# A minibinder against bacterial arsenate reductase

Target sequence, arsenate reductase: MKMVIFYEKPGCATNTRQKALLRSAGCMILERNLLDHGMNRDELYSYLHDLSVSQWFNPNAPAITQGLIDPHAFSTSQALDALMREPILIRRPLMLIAGQKMCGFDQLKIEALLGQRLDARIDESCSSTSDHCA

Starting sequence, a 74-residue minibinder: MTPTERKRAKAEKGIYKELAAYERGRAAGKSPATLRRLLKRLMRAIAEHQKYGSTSFDESALFDRLKAVVIPNQ

Predicted structure:
């Protein structure tokens, strides 16, 4: 059994389904509210740095869907400042799993790290046009 | 306090107990087999607590100590 650190938005249906997939694979989930995560800037960066800056952002956050914030317009430093100030902007989940920090639920990468497939019956994609996993 | 709240509080005390035991064993340089047994006890205590409501950890100090257990130090 592996313990997984899972930073989520409490009550998010997508995060709930993702945790169910991990639990069905034999993981124990240590959950934290991402909106009150307690990380410093460097620790947040350690989950994000393998992605391009625009990929750090929750595309369903209201400020982004309303066009108030453009994720493609940020430098690294500006993006970290914005994400630290408004955690709702952070792409979810942030995870520590099998010694790896990641941002987003990359099922193929997770399956490779765990050495097993996840239960596809639980996997439910968010529609890109539907109401918010914000 | 409701029965569920009492069970959750008792389970949380169990997490602190087993976490401290793991941390002491680690500091004392106990064998890998001993540390695996202590870790299994800690994981059982966490699972018990998670039966009784929200699984989110609000206490930063407890969460930081648990995160230190999860991060490989090898």
């Amino acid at each position: 059994m592996k313990m997984v650190i899972f930073y989520e938005k409490p009550g998010c249906a997508t995060n709930t389904r993702q945790k169910a997939l991990l639990r069905s694979a034999g993981c124990m989930i240590l959950e934290r509210n991402l909106l009150d995560h307690g990380m410093n800037r460097d620790e947040l960066y350690s989950y994000l740095h393998d992605l391009s800056v625009s990929q750090w952002f929750n595309p369903n956050a209201p400020a982004i869907t309303q066009g108030l914030i453009d994720p493609h317009a940020f430098s690294t430093s500006q993006a970290l400042d914005a994400l630290m100030r408004e955690p709702i902007l952070i792409r979810r989940p942030l995870m520590l799993i099998a010694g790896q920090k990641m941002c987003g639920f990359d099922q193929l990468k997770i399956e490779a790290l765990l050495g097993q497939r996840l239960d596809a019956r639980i996997d439910e994609s968010c529609s890109s046009t539907s109401d918010h996993c914000a | 306090m409701t029965p569920t709240e009492r069970k959750r509080a008792k389970a949380e005390k169990g997490i602190y107990k087993e976490l401290a035991a793991y941390e002491r064993g680690r500091a004392a340089g106990k064998s890998p087999a001993t540390l695996r047994r202590l870790l299994k006890r800690l994981m059982r205590a966490i699972a018990e607590h998670q039966k009784y409501g929200s699984t989110s950890f609000d206490e930063s100090a407890l969460f930081d100590r648990l995160k230190a257990v999860v991060i490989p130090n090898q």

The site lies mainly on the target's β-strands. Target residues Met3, Ile5, Met28, Leu30 and Leu96 form a hydrophobic surface, accompanied by the charged Glu31, Arg32 and Glu43, while the backbone of Ile29 and Glu31 offers hydrogen-bonding partners. The binder meets this site with its second and third helices and the loop between them.

All structures and effects on binding described here come from computation, not experiment. Each mutant is compared with the parent sequence, the best design up to that point, and its edits are kept only where stated.

## M43A

Binder Met43, in helix 2, rests against three target methionines, Met1, Met3 and Met28. Shortening it to alanine is predicted to destabilize the complex severely. The mutant has no reliable bound arrangement, so its contacts cannot be read. A methyl group probably cannot reach the surface that the longer side chain covers.

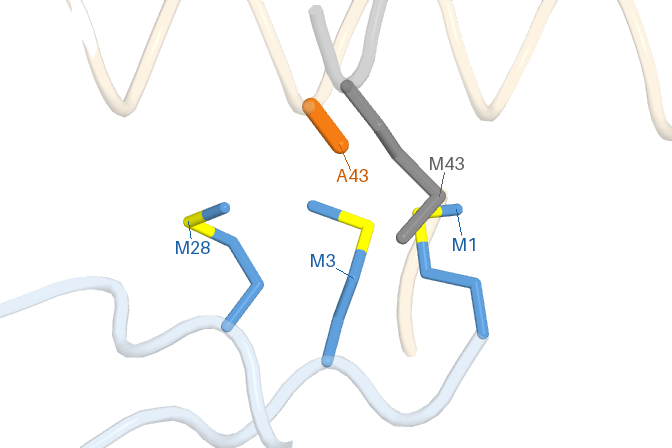
M43A, with the old side chain in gray, the new one in orange, and target Met1, Met3 and Met28 in blue. The close-ups each come from a single predicted structure, whose polar contacts are dashed; a bond that most other predictions lack is treated as absent in the text.

## F57D

In the binder's loop, Phe57 lies against target Leu30 and uses its backbone to hydrogen-bond with Glu31 and Arg32. Aspartate here is predicted to destabilize the complex. The binder sits differently, and Asp57 makes no lasting contact with the target. A small, charged group is presumably a poor substitute for a ring beside leucine.

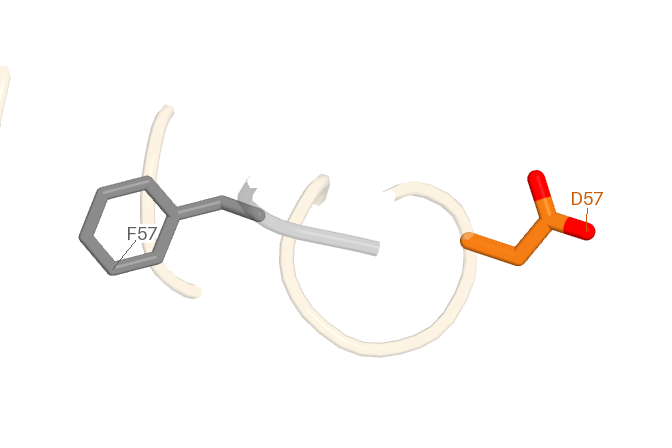
F57D, with the old binder superimposed on the new pose.

## K67R

Lys67 in binder helix 3 touches target Ile5 and forms a salt bridge with target Glu43. The exchange for arginine is predicted to destabilize the complex greatly, and no dependable pose emerges. Since the positive charge is preserved, the difficulty may lie in fitting the broad guanidinium group where lysine places a compact amine.

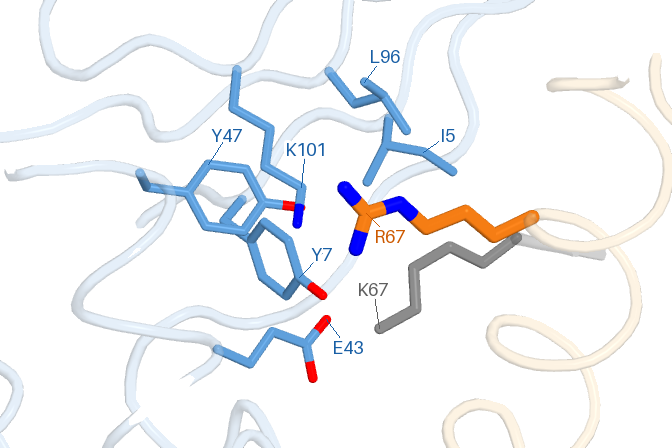
K67R overlaid on the parent's pose, with target Ile5, Tyr7, Glu43, Tyr47, Leu96 and Lys101.

## M43K + S60N

This mutant alters binder Met43, which meets the target's methionine cluster, and Ser60 in helix 3, which hydrogen-bonds to target Arg32. Together the edits are predicted to destabilize the complex strongly, leaving the binder's placement uncertain. Burying a lysine charge among methionines is a plausible cost, but its effect cannot be separated from that of Asn60.

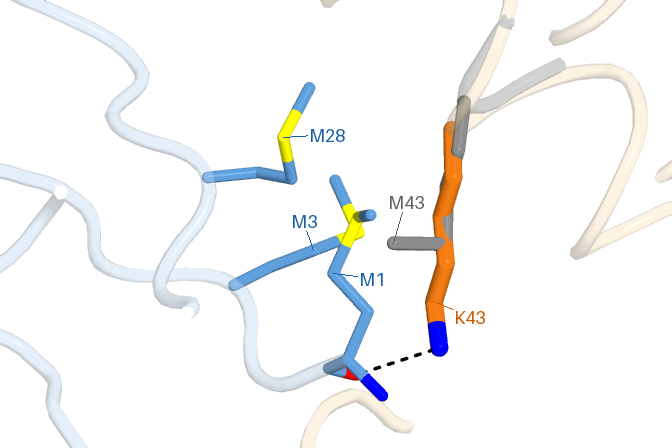
M43K beside target Met1, Met3 and Met28.

## A47I

Ala47, in binder helix 2, only grazes target Met28. With isoleucine in its place, a large destabilization of the complex is predicted. No trustworthy pose is available to show why. The small alanine may allow the helix to approach the target closely, in a space too tight for a branched side chain.

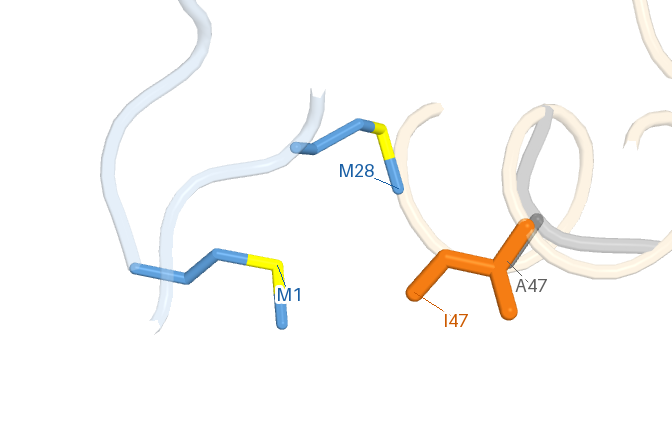
A47I placed on the parent's pose, near target Met1 and Met28.

## K67L

Leucine replaces binder Lys67, the partner of target Ile5 and Glu43. The edit is predicted to destabilize the complex sharply, and the binding mode becomes ill defined. Leucine offers hydrocarbon but cannot form a salt bridge. Taken with the arginine mutant, this suggests that both the charge and the slender shape of lysine matter.

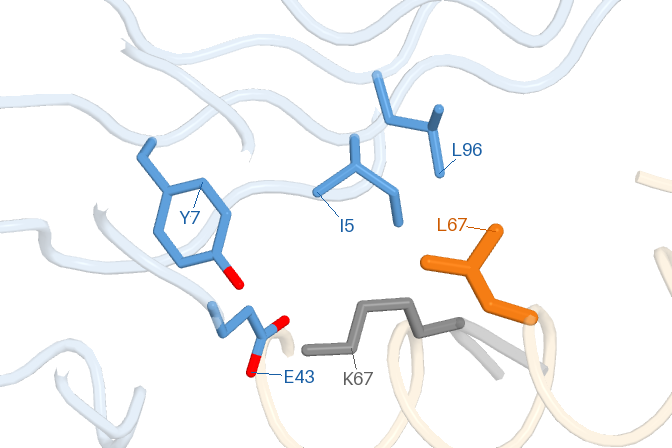
K67L overlaid on the parent's pose, with target Ile5, Tyr7, Glu43 and Leu96.

## F57M

Binder Phe57, which contacts the target from Leu30 to Arg32, now becomes methionine. This substitution is predicted to destabilize the complex. As with aspartate, the pose changes and the new residue finds no consistent partner. Hydrophobicity alone therefore seems insufficient, and the rigid ring may help to shape the loop.

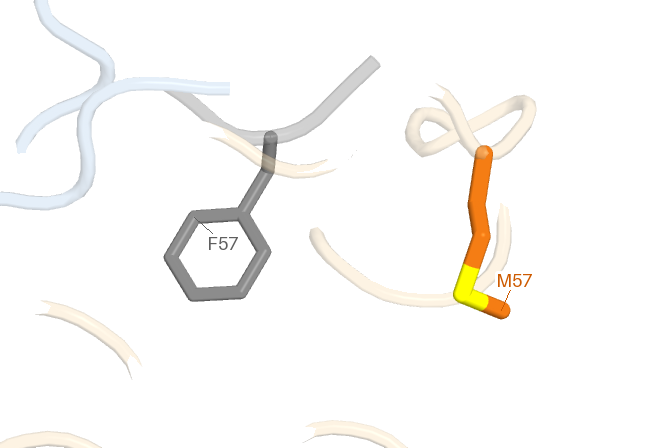
F57M, with the old binder aligned to the new pose.

## M43F

An aromatic ring takes the place of binder Met43 against target Met1, Met3 and Met28. The complex is predicted to be heavily destabilized, with no convincing bound geometry. Aromatic rings often pair well with methionine, so the likely problem is shape: this position may need a flexible side chain, longer than alanine and slimmer than phenylalanine.

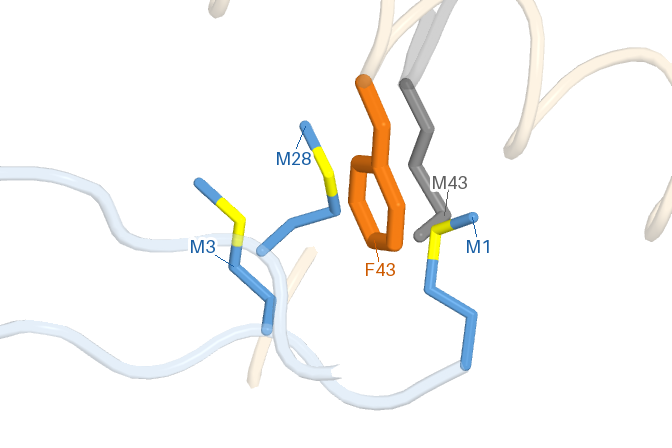
M43F with target Met1, Met3 and Met28.

## F63H

From binder helix 3, Phe63 nestles among target Ile5, Tyr7, Leu30 and Arg32. Histidine at this position is predicted to destabilize the complex severely. Its contacts cannot be assigned with confidence. The smaller, more polar imidazole probably covers the hydrophobic surface less well and costs more to remove from water.

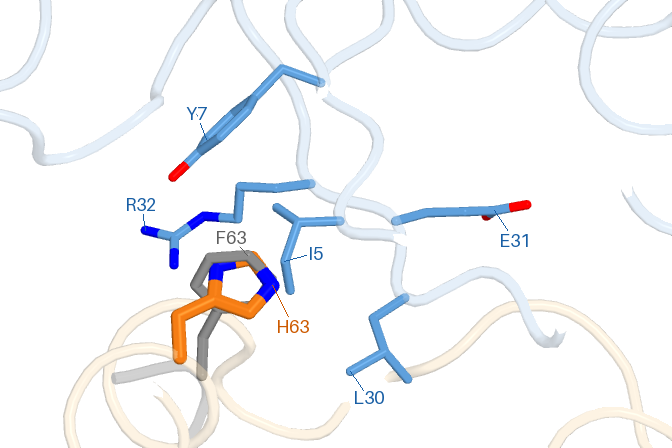
F63H set on the parent's pose, with target Ile5, Tyr7, Leu30, Glu31 and Arg32.

## M43Q + P72A

The residues edited here are binder Met43, at the methionine cluster, and Pro72, which touches target Gly99 from the end of helix 3. The pair is predicted to stabilize the complex greatly, and this mutant becomes the parent sequence.

Gln43 stays against target Met28. Ala72 has no persistent target contact, while binder Gln74 now reaches Gly99. Glutamine is uncharged and resembles methionine in length and flexibility, and removing proline may let the C-terminus settle differently. Either edit, or both, could account for the gain.

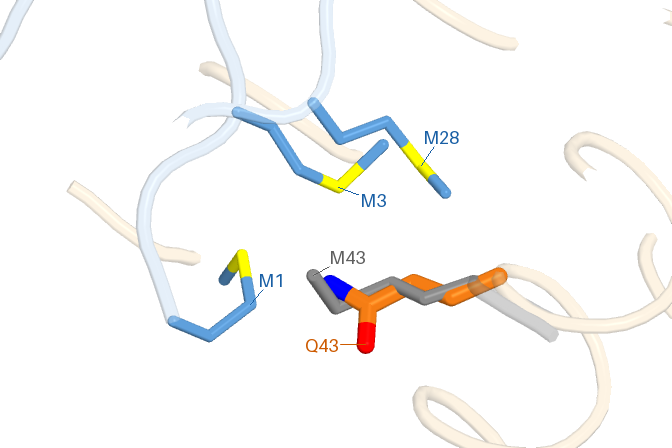
M43Q next to target Met1, Met3 and Met28.

## E59K

Glu59, in the binder's loop, makes only glancing contact with target Arg32. Reversing its charge with lysine is predicted to stabilize the complex, and the edit is carried forward. Lys59 touches Arg32 just as lightly, but binder Phe57 recovers the backbone hydrogen bond to target Glu31 seen in the starting design. Lysine has no charge attraction to arginine, so the benefit is probably indirect, perhaps through the loop's conformation.

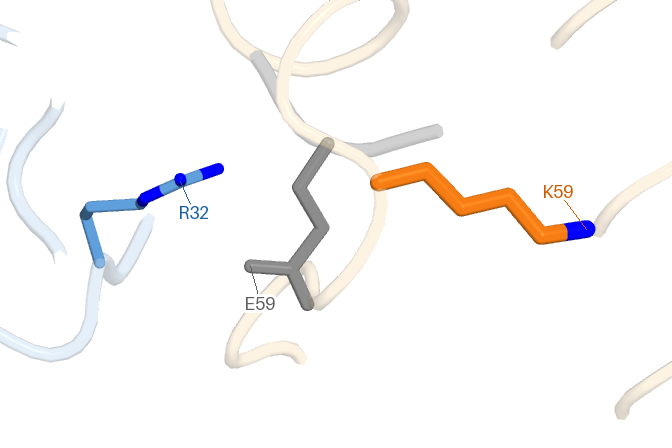
E59K and target Arg32.

## D58L

The neighboring loop residue, binder Asp58, has no regular partner on the target. Changing it to leucine is predicted to stabilize the complex, so D58L joins M43Q, P72A and E59K in the parent sequence.

Leu58 merely brushes target Arg32, but the loop's contacts are redistributed. Binder Ser54 now lies against target Glu31, and Thr55 meets Leu30 and hydrogen-bonds to the Glu31 backbone. Binder Ile46 and Phe57 give up Leu30, and Phe57 also loses its backbone bond to Glu31. The edit appears to change how the loop lines up along the target strand.

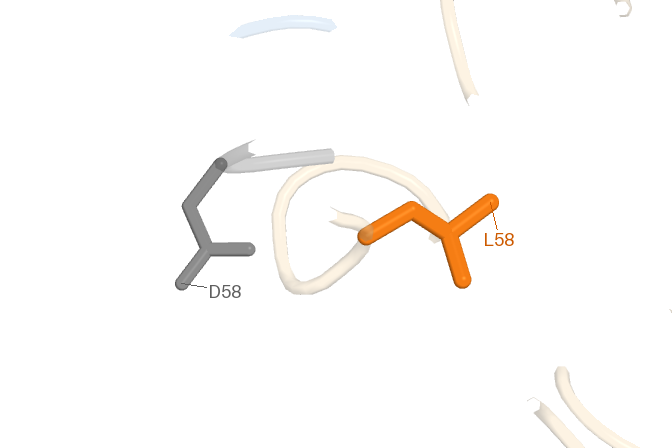
D58L, with the old binder superimposed on the new pose.

## I46W + V70L

Binder Ile46 in helix 2 touches target Met28, and Val70 in helix 3 touches target Met3 and Ile5. Enlarging both is predicted to destabilize the complex.

Trp46 spans target Met28 to Leu30 and hydrogen-bonds to the Ile29 backbone, while Leu70 adds Val4 and Leu30. Other contacts shift: binder Gln50 reaches target Arg23, but Phe63 loses target Ile5 and Gln43 loses a hydrogen bond to the Met1 backbone. The bulk of one or both edits may gain local contact at the expense of the wider fit.

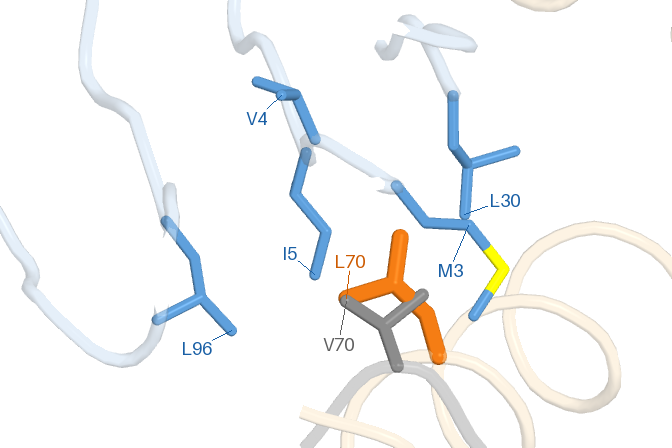
V70L among target Met3, Val4, Ile5, Leu30 and Leu96.

## I46Q

Binder Ile46, against target Met28, is now changed alone, to glutamine. Predicted stability is essentially unchanged, and the parent sequence stands. Gln46 still meets Met28. Binder Gln43 and Gln50 lose their hydrogen bonds to the target backbone but gain packing on Met1 and Arg23 respectively, and binder Leu39 reaches target Met3. These exchanges may roughly cancel.

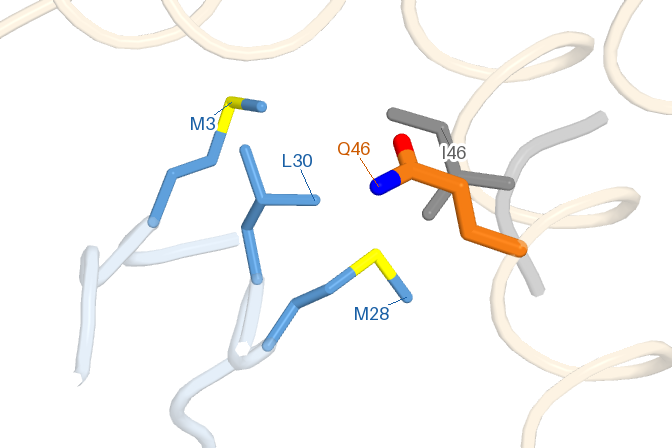
I46Q with target Met3, Met28 and Leu30.

## L66I

Leu66 in binder helix 3 leans on target Leu30. Its isomer isoleucine is predicted neither to stabilize nor to destabilize the complex appreciably. Ile66 only skims Leu30, binder Phe63 loses contact with target Glu31, and the backbone of binder Thr55 gains a hydrogen bond to target Arg32. Close packing from position 66 seems to be of secondary importance.

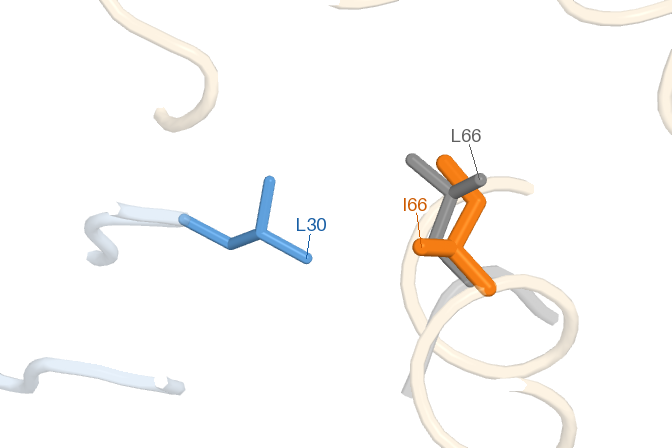
L66I beside target Leu30.

## Q74H

The binder's last residue, Gln74, lies on target Ala98 and Gly99 and hydrogen-bonds to their backbone and that of Met3. Histidine leaves the complex's predicted stability about where it was. His74 keeps the packing without those bonds, and binder Ser54 gains a hydrogen bond to target Glu31. Bonds made at a chain end may be worth little, given the costs of ordering the residue and displacing water.

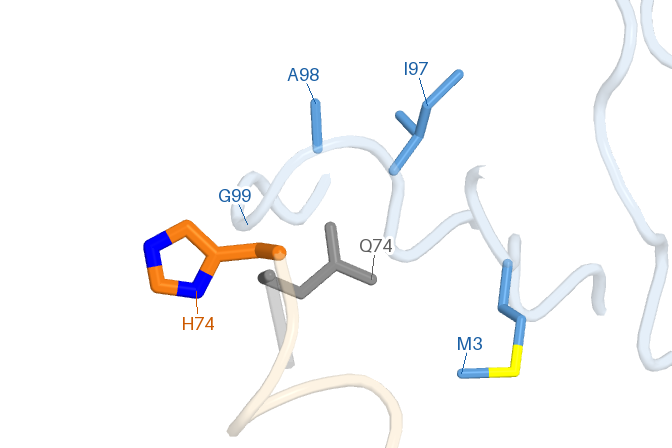
Q74H with target Met3, Ile97, Ala98 and Gly99.

## Q43M + T55M

Binder Gln43 touches target Met28 and hydrogen-bonds to the Met1 backbone, while Thr55 touches target Leu30 and bonds to the Glu31 backbone. Methionine at both positions has little net effect on predicted stability, and neither edit is kept.

Met43 again contacts the whole methionine cluster. Met55 lies along target Leu30 and Glu31, its backbone bonding to Glu31 and Arg32, while binder Ser56 loses its backbone bond to Glu31. Glutamine thus appears dispensable at position 43 in this setting, although the edits could be offsetting each other.

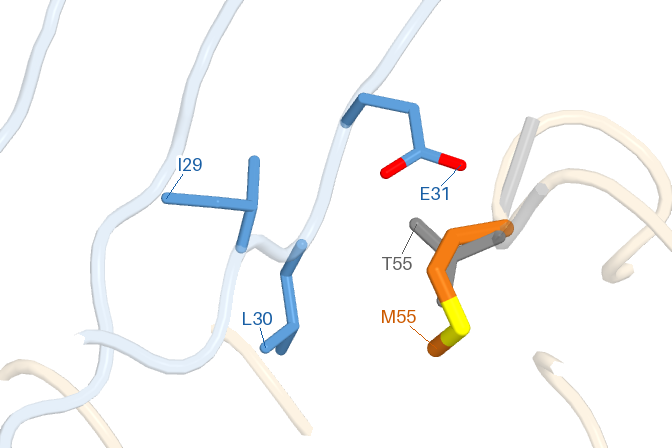
T55M alongside target Ile29, Leu30 and Glu31.

## K59R

In the current parent sequence, binder Lys59 has no sustained contact with the target. The complex is predicted to be about equally stable with arginine there. Arg59 lightly touches target Arg32, which also gains hydrogen bonds from the backbone of binder Thr55 and Ser56. The similar outcomes for lysine and arginine suggest that positive charge, or simply the absence of glutamate, matters more here than exact shape.

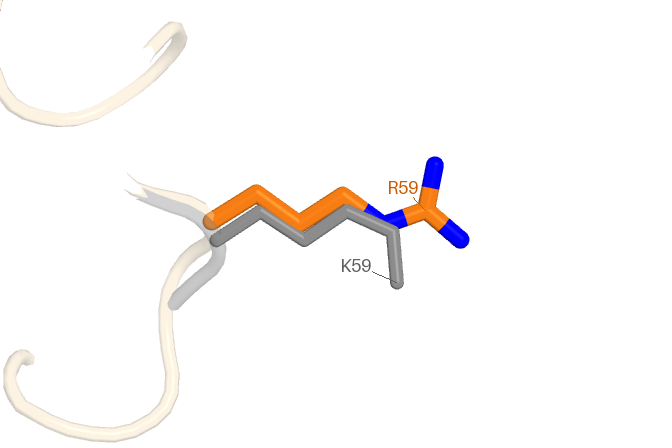
The K59R edit in the binder.

## Q50E + T55E

Binder Gln50 in helix 2 hydrogen-bonds to the backbone of target Ile29, and Thr55 engages target Leu30 and the Glu31 backbone. Making both glutamate is predicted to destabilize the complex.

Glu50 forms a salt bridge with target Arg23 but also sits near the like charge of target Glu31, and Glu55 holds no steady contact. Binder Phe57 picks up target Glu8 and Pro10, while binder Ser54 and Ser56 lose contacts with Glu31 and Ser60 loses its bond to Arg32. Repulsion and disruption of the loop probably outweigh the new salt bridge, though each edit's share is unknown.

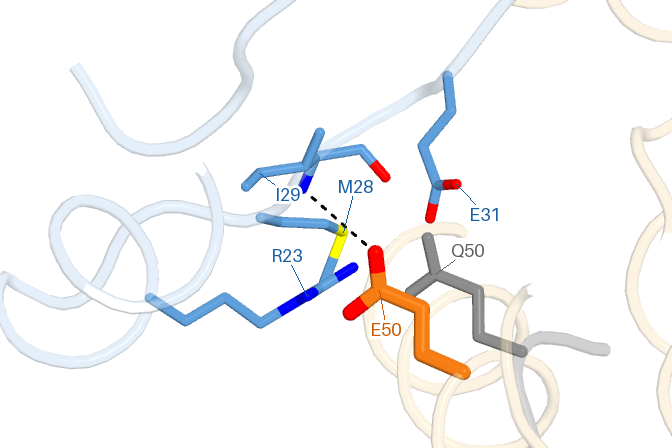
Q50E with target Arg23, Met28, Ile29 and Glu31.

## M43Q + D58L + E59K + P72A

The best design overall carries these four edits, which together are predicted to stabilize the complex greatly relative to the start.

Final sequence: MTPTERKRAKAEKGIYKELAAYERGRAAGKSPATLRRLLKRLQRAIAEHQKYGSTSFLKSALFDRLKAVVIANQ

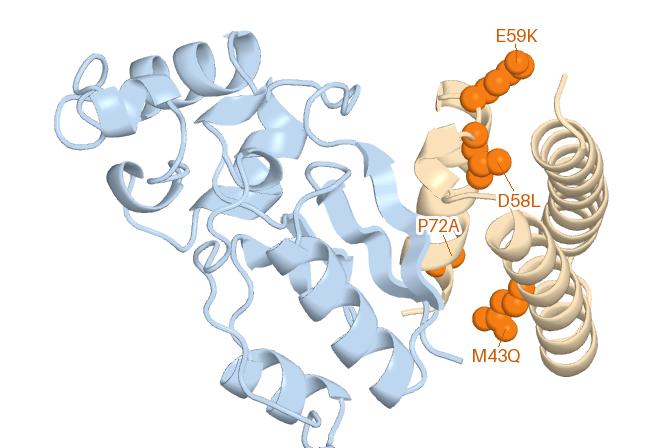
The final complex, with the target in pale blue, the binder in pale orange and the side chains that differ from the start as orange spheres.

## What the target wants from a binder

The predictions favor a helix that covers the target's hydrophobic strands. Binder Phe63, Leu66, Val70 and Ile71 collectively meet target Met3, Ile5, Leu30 and Leu96, with phenylalanine much preferred to histidine at position 63. Position 67 favors lysine, which in the final model touches target Ile5, hydrogen-bonds to Tyr7 and pairs with Glu43. On binder helix 2, the preference is for a flexible, uncharged glutamine or methionine at position 43 and a small residue at 47.

Polar contacts complete the modelled interface: binder Gln50, Thr55 and Ser56 bond to the target backbone at Ile29 or Glu31, and Ser60 bonds to Arg32. The binder's loop fares better with leucine at 58 and a basic residue at 59 than with acids, although neither position makes much contact. Phenylalanine is preferred at 57, at least in the starting loop. Positions 46, 66 and 74 each tolerate a substitute of similar size.

The predictions argue against arginine or leucine at 67, alanine or phenylalanine at 43, and added bulk at 47. On the evidence of paired edits only, they also disfavor lysine at 43 with asparagine at 60, enlarging 46 and 70 together, and placing acids at both 50 and 55, near the target's Glu31.